The target is a lysozyme from Burkholderiaceae.

Target sequence: MKYSKQALDLAKEFEAASAPVLTAYKPFPTDPWTIGWGHTKAVHEHMTCTPEQAIEFLEEDLADAQNYVNLFVKIGISQDEFDALVDFVLNVGPTAFYHSTMLRLLNENDIDGAIDEFDKWDKSAGHVVAGLLRRREAERALFAQGAAPAGEHAPEPEAQS

Starting minibinder: MSRSYSDVDFDPLSDRQFEAFLAWVDAMNGDISAEEVEETIDELLAAGDDDLEAVAARRARRR

Co-folded model of the target and the binder:
């Protein structure tokens, strides 16, 4: 699947709440060089970008997150569910998503259980962050909108005639 | 385009091999096939830890 404008708008809403970093920096000395809104791919010391380039980096990072959702989610999902998960993975990262209870429940076709997991991802460095909780609530609302009604999963085409 | 990845198993990968796999996915810049995924996993499983980044980079350049 491919992310839609919904995923891009969701990511912009929460990333663009702060100004992008226009000169590469290290958040901590052992971290990779970082620019824009957390972009690290091919970033080097002294690299700069424009605000427009920061958006392009965000779109590139969404495309990577899209690949992870396609790789790890084993069931059929709606566009709304997909877009919500793409923003979730963009924000929390593919390793955390792969090991998450959310992904396990989703792959067990426990959609309601997966919905309930979103709000648990409200921490940074062990502390609740209100901005993360607001982002999880927006992702959950979009995901839940796509989960109703039934029929998102690969149905048996010849069940009855 | 059904979900052809349903038979792919990531659990055999060590943590370092899994991170190299993610780096490969990031470098691919487009759709990836189940065959490409399986081949890359197989090469990572066979590689030593010092070779993991080189495997990821080489596999990405094939496109």
């Amino acid at each position: 699947m491919k992310y839609s404008k919904q995923a891009l708008d969701l990511a912009k809403e929460f990333e663009a709440a702060s100004a992008p970093v226009l000169t590469a920096y290290k958040p901590f000395p052992t971290d990779p060089w970082t620019i824009g809104w957390g972009h690290t791919k091919a970033v080097h010391e002294h690299m700069t970008c424009t605000p427009e380039q920061a958006i392009e980096f965000l779109e590139e990072d969404l495309a990577d997150a899209q690949n992870y959702v396609n790789l790890f989610v084993k069931i059929g999902i709606s566009q709304d569910e997909f877009d919500a998960l793409v923003d979730f993975v963009l924000n929390v990262g593919p390793t955390a998503f792969y090991h998450s209870t959310m992904l396990r429940l989703l792959n067990e076709n426990d959609i309601d259980g997966a919905i309930d997991e979103f709000d648990k991802w409200d921490k940074s460095a062990g502390h609740v962050v209100a901005g993360l909780l607001r982002r999880r609530e927006a992702e959950r609302a979009l995901f839940a909108q796509g989960a109703a009604p039934a029929g998102e999963h690969a149905p048996e085409p010849e069940a009855q005639s | 385009m059904s979900r052809s990845y349903s038979d792919v198993d990531f659990d055999p990968l060590s943590d370092r091999q899994f991170e190299a796999f993610l780096a490969w996915v990031d470098a691919m810049n487009g759709d990836i096939s189940a065959e490409e995924v399986e081949e890359t996993i197989d090469e990572l499983l066979a590689a030593g830890d010092d070779d993991l980044e080189a495997v990821a980079a080489r596999r990405a350049r094939r496109r």

Every structure and binding effect here is predicted by computer rather than measured.

## Trial 1

Y5V/G30T in the binder: good idea or bad idea for binding? Bad idea; predicted binding drops.

In the starting design, loop residue Y5 rests against the target's N70 and L71 and forms a backbone hydrogen bond to K74. G30, also in a loop, makes one to the target's N67. The variant cannot be placed reliably, and neither mutation can be blamed individually. The starting design remains the template, the best design so far.

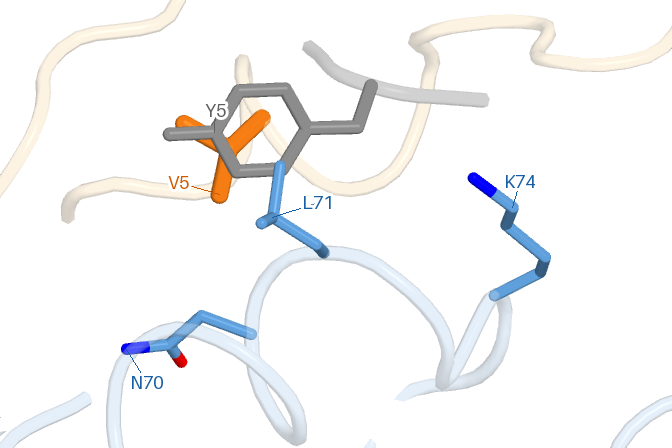
Y5V beside the target's N70, L71 and K74, with the old side chain gray, the new one orange and target residues blue. Each close-up shows one of several predicted models, with close polar atoms joined by dashes; the discussion ignores those that don't recur across predictions.

## Trial 2

If F10S were adopted, would it be worth keeping? No, predicted binding declines steeply.

The binder's F10 sits in a loop and lies against the target's L71, F72 and Y98, a largely hydrophobic patch. Serine is small and polar, so it probably leaves that surface uncovered. No dependable binding pose emerges, and the template keeps F10.

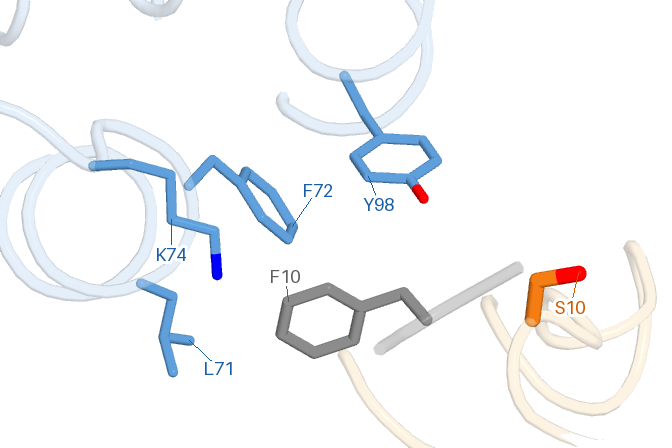
F10S, overlaid on the earlier design's pose, with the target's L71, F72, K74 and Y98.

## Trial 3

Is there any binding benefit from D26K? Yes, a predicted benefit.

D26, in the binder's first helix, hydrogen bonds to the target's Y68 and, through backbone, to K41, but it also brings a negative charge near the target's D64. Lysine instead lies against K41 and D64, and relief of that repulsion plausibly explains the gain.

The binder also repositions. Its S6 and L22 gain contact with the target's K74 and F72, respectively, and its N29 gains a backbone hydrogen bond to N67. Binder residues Y5 and G30 lose their backbone hydrogen bonds, and D31 loses a salt bridge to the target's K2. D26K joins the template.

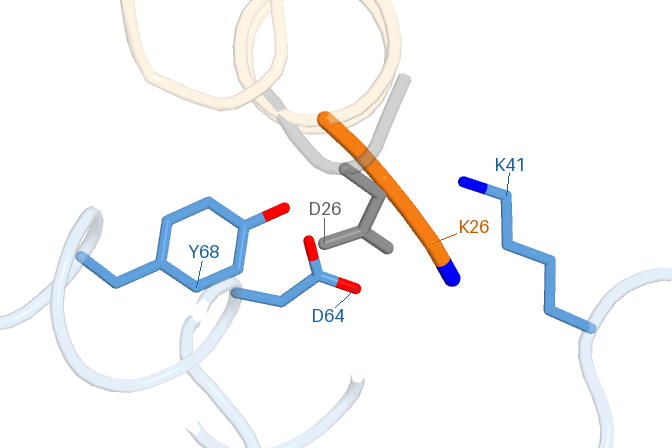
D26K with the target's K41, D64 and Y68.

## Trial 4

Would you expect R3L to destabilise the complex? Yes, it is predicted to be less stable.

Neither arginine nor leucine makes a lasting contact with the target from this loop position near the binder's N-terminus, so the contacts do not explain the loss. The template keeps R3.

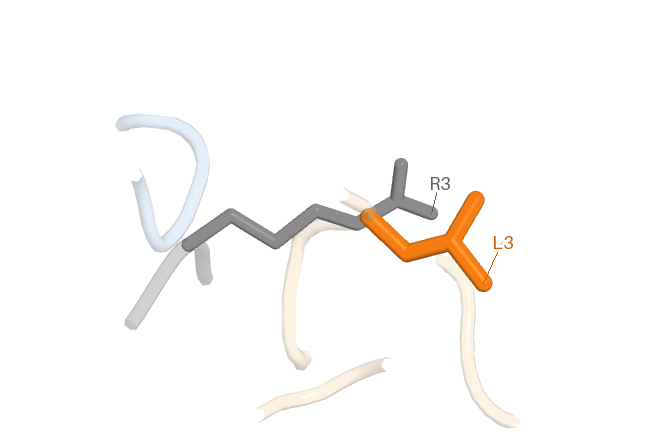
R3L, with the old binder overlaid on the new pose and no target residue near enough to draw.

## Trial 5

Is F10W something I'd regret ordering? Probably; predicted binding gets much worse.

Tryptophan preserves the aromatic character that the binder's F10 offers to the target's L71, F72 and Y98, yet the variant finds no convincing pose. Its larger double ring may not fit, which suggests that shape matters here as well as hydrophobicity. F10 stays.

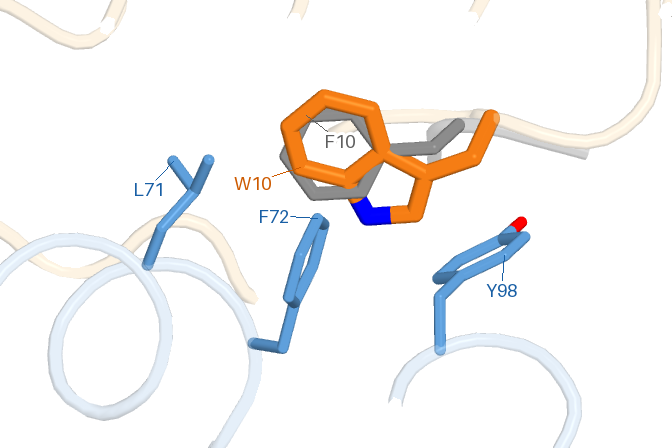
F10W with the target's L71, F72 and Y98.

## Trial 6

Y5K/F10W: good idea or bad idea for binding? Bad idea; predicted binding falls sharply.

Lysine puts a charge where the binder's Y5 meets the target's N70 and L71, while tryptophan again replaces the ring against L71, F72 and Y98. The binder's placement is uncertain. F10W causes a large loss by itself, so this trial shows only that Y5K does not rescue it. Neither is kept.

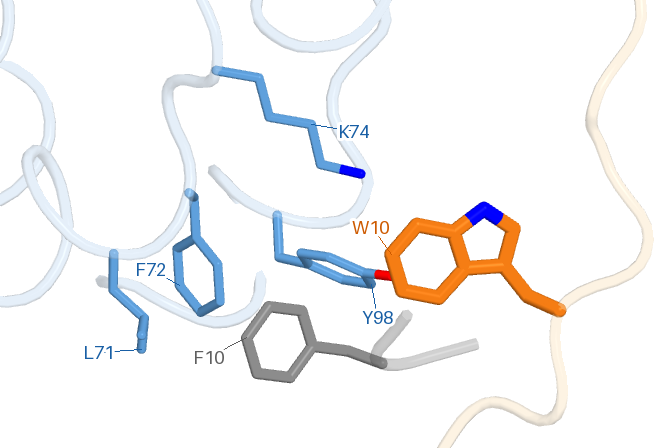
F10W from the double mutant, overlaid on the earlier design's pose, with the target's L71, F72, K74 and Y98.

## Trial 7

If D7Y were adopted, would it be worth keeping? No, predicted binding declines.

Position 7 lies in a binder loop and has no persistent target contact as either aspartate or tyrosine. The binder nevertheless moves, and its neighbouring S6 loses touch with the target's K74. The bulky ring may act indirectly by altering the loop. The template is unchanged.

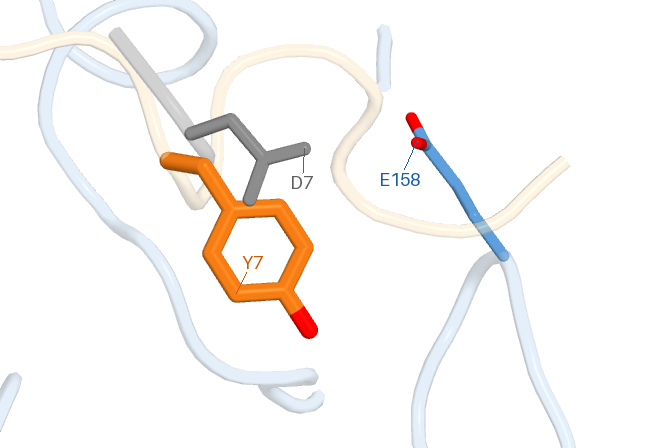
D7Y with the target's E158.

## Trial 8

Is there any binding benefit from D7E? No benefit and no harm is predicted.

Glutamate keeps the negative charge and adds one carbon of length. Like aspartate, it forms no regular contact with the target, which fits the neutral result. The template retains D7.

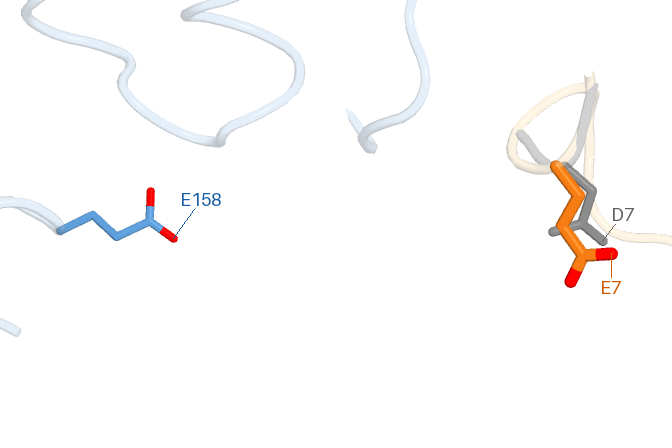
D7E with the target's E158.

## Trial 9

Would you expect D7S/V25L to destabilise the complex? Yes, the predicted destabilisation is large.

The binder's position 7 still does not engage the target. In the first helix, V25 sits against the target's Y68 and L71, and leucine reaches N67 as well. The binder's L22 loses its contact with F72 and its backbone hydrogen bond to Y68, and S6 leaves K74. New interactions from binder residues K26, D31 and V37 evidently do not compensate.

Leucine may crowd the helix, but neither mutation is tested alone, so the cause remains open. Both are dropped.

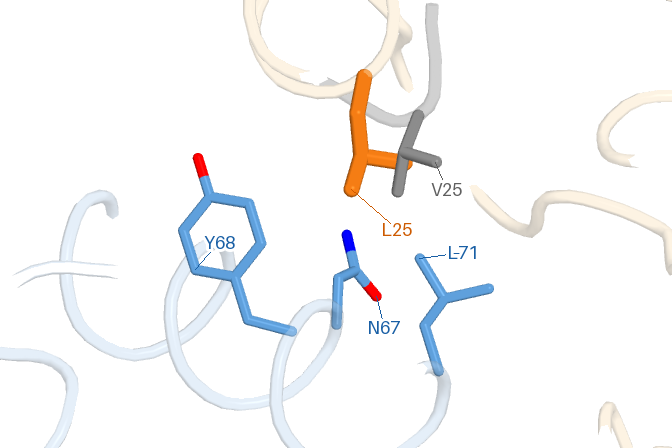
V25L with the target's N67, Y68 and L71.

## Trial 10

Is F10I something I'd regret ordering? Probably; predicted binding gets worse.

Where phenylalanine spans the target's L71, F72 and Y98, isoleucine reaches only F72. The binder's L22 also loses F72, although Y5 regains its backbone hydrogen bond to K74. Isoleucine costs less than serine or tryptophan, perhaps because it is hydrophobic and fits, but it seems too compact to cover the patch. The template keeps F10.

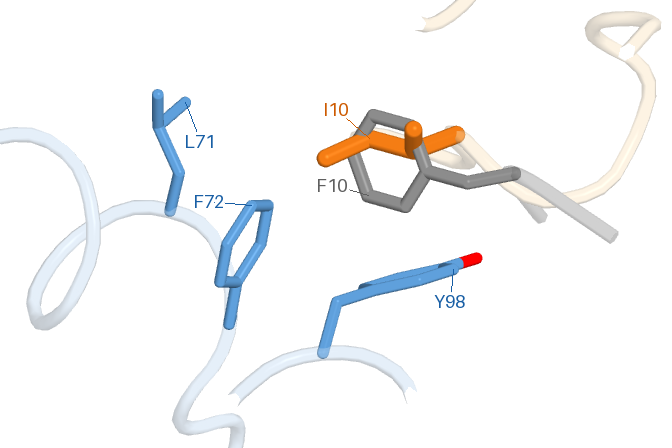
F10I with the target's L71, F72 and Y98.

## Trial 11

L22Q: good idea or bad idea for binding? Bad idea; predicted binding drops steeply.

From the binder's first helix, L22 nestles among the target's Y68, F72 and P94 and makes a backbone hydrogen bond to Y68. With glutamine, no trustworthy pose is found. Burying a polar amide among these rings is probably costly, and leucine stays.

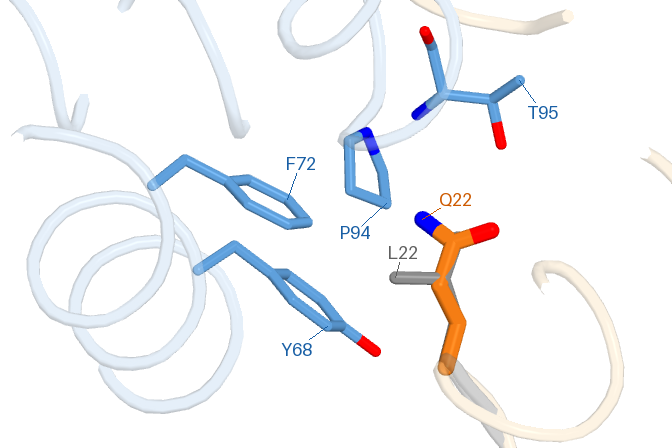
L22Q, overlaid on the earlier design's pose, with the target's Y68, F72, P94 and T95.

## Trial 12

If E19I were adopted, would it be worth keeping? Not especially; predicted binding barely changes.

E19, in the binder's first helix, hydrogen bonds to the target's T95. Isoleucine gives up that bond and gains no consistent contact. The bond therefore appears to add little, as is common when water can serve as a substitute partner. The template retains E19.

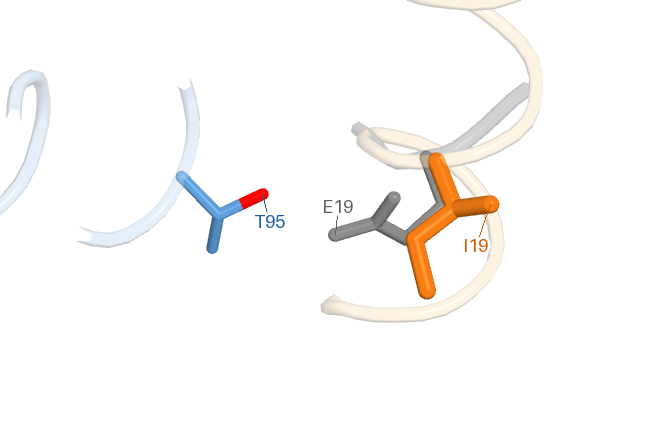
E19I with the target's T95.

## Trial 13

Is there any binding benefit from G30Q? None; it is a predicted liability.

In the template, the binder's loop residue G30 only grazes the target's N67. Glutamine makes a backbone hydrogen bond there, and binder residues Y5, V25 and K26 also gain interactions. However, the binder's N29 and D11 lose backbone hydrogen bonds to N67 and Y98, respectively, and S6 leaves K74. Glycine can adopt backbone shapes that strain other residues, and this loop may need that freedom. G30 stays.

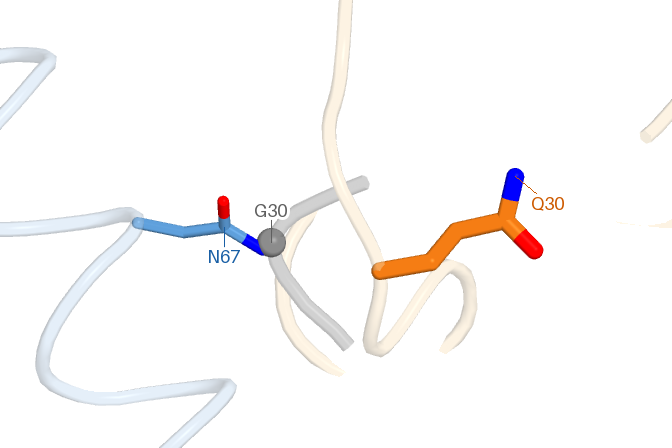
G30Q with the target's N67, the old binder overlaid on the new pose.

## Trial 14

Would you expect I32M to destabilise the complex? No, it is predicted to be stabilised.

The binder's I32, in the loop between its first two helices, rests on the target's L71, whereas methionine merely brushes it. The contacts thus do not account for the improvement, though an unbranched, flexible side chain might let the loop settle more easily. I32M joins D26K in the template.

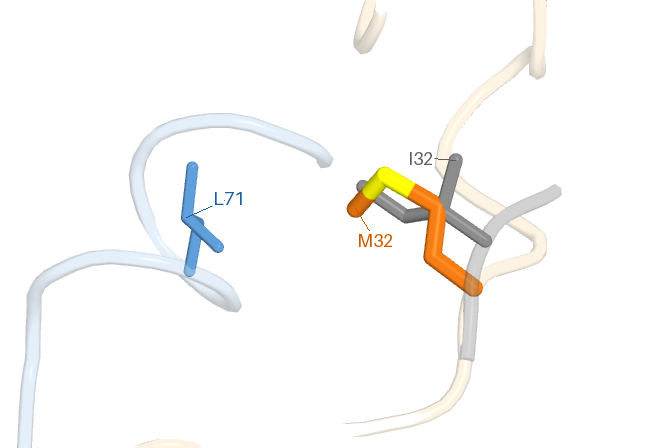
I32M with the target's L71.

## Trial 15

Is G30H something I'd regret ordering? Probably; predicted binding gets much worse.

Histidine presses against the target's N67 and Y68, where glycine only skims N67. The binder's V8 gains a backbone hydrogen bond to K74, but its L22 loses the target's F72 and P94, and its K26 loses D64. As with glutamine, a side chain here seems to disturb more valuable contacts elsewhere. The template keeps glycine.

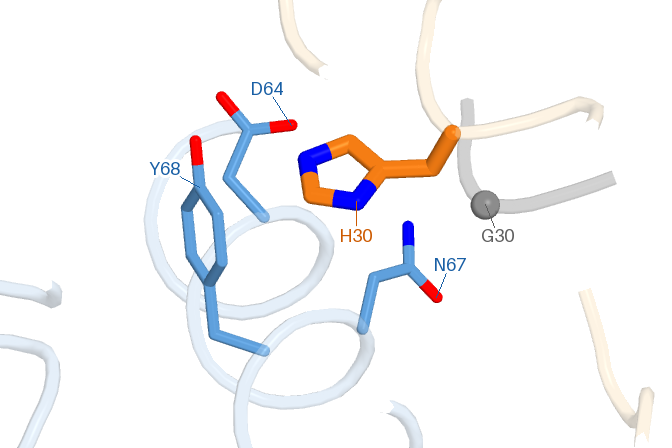
G30H with the target's D64, N67 and Y68.

## Trial 16

Y5E: good idea or bad idea for binding? Bad idea; predicted binding falls sharply.

The binder's Y5 now lies against the target's L71, and glutamate leaves the complex without a well-defined pose. A charged carboxylate is probably a poor replacement for a ring covering a leucine. This single mutation shows that position 5 matters in the prediction, which the earlier pairs could not establish. Y5 stays.

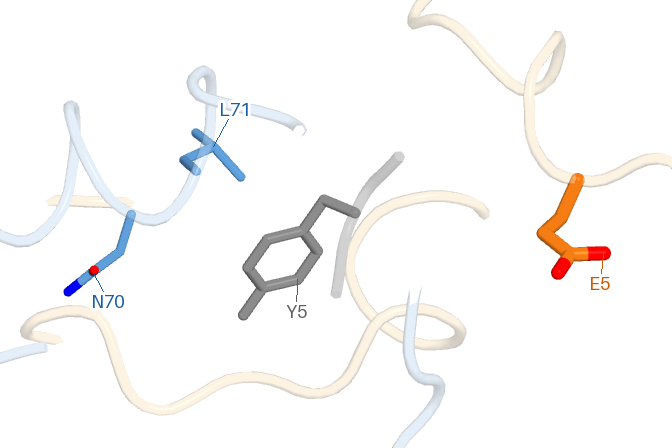
Y5E, overlaid on the earlier design's pose, with the target's N70 and L71.

## Trial 17

If M1Q/S6A were adopted, would it be worth keeping? Yes, predicted binding improves.

Both positions lie in the binder's N-terminal loop. Position 1 has no sustained target contact before or after. S6 touches the target's K74 and makes a backbone hydrogen bond to it, while alanine keeps only the touch. These contacts offer no clear explanation, and neither mutation can take the credit alone. Both enter the template.

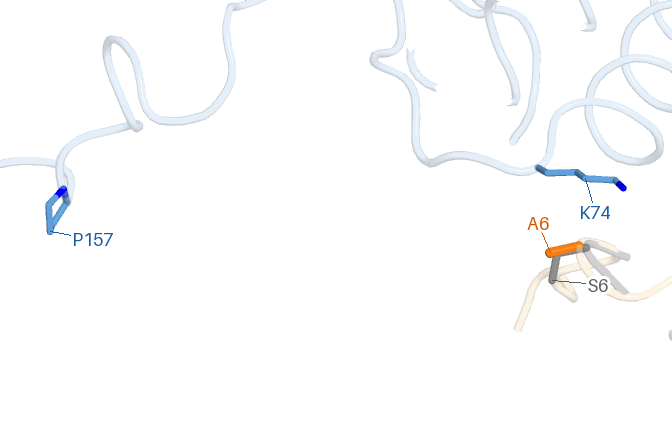
S6A with the target's K74 and P157.

## What this target wants

The best design carries M1Q/S6A/D26K/I32M. It is predicted to bind far better than the starting design, and its interface is modelled with confidence.

Final sequence: QSRSYADVDFDPLSDRQFEAFLAWVKAMNGDMSAEEVEETIDELLAAGDDDLEAVAARRARRR

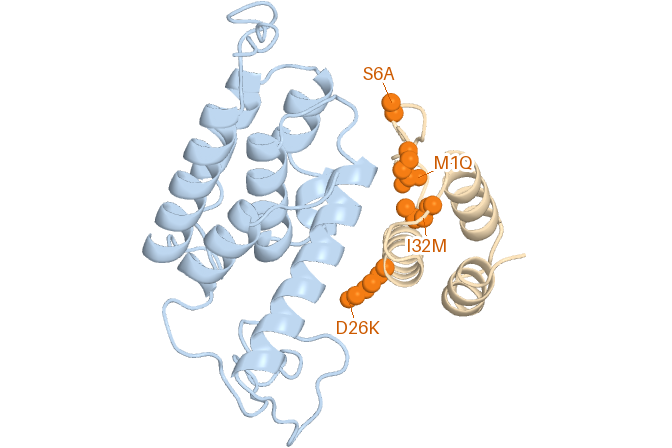
The whole final complex, with the target pale blue, the binder pale orange and side chains that differ from the start as orange spheres.

The predictions favor well-fitted hydrophobic cover over the target's Y68, L71, F72, P94 and Y98. On the binder, that means phenylalanine at position 10, leucine at 22 and tyrosine at 5. Binder residues F18, F21, V25 and V37 complete the cover, though none is tested alone.

Beside this patch, the predictions favor lysine over aspartate at binder position 26. In the final model it forms a salt bridge with the target's D64, despite the like charge of nearby K41. The binder's D11 and N29 add hydrogen bonds to Y98 and N67, while E19's bond to T95 appears dispensable. Glycine is preferred at binder position 30 and methionine at 32, with Q1 and A6 supported only as a pair.

The predictions argue against polar or charged replacements at binder positions 5, 10 and 22, a differently sized side chain at 10, and bulk at 30. They also disfavor R3L and D7Y, so even positions without lasting target contacts need care.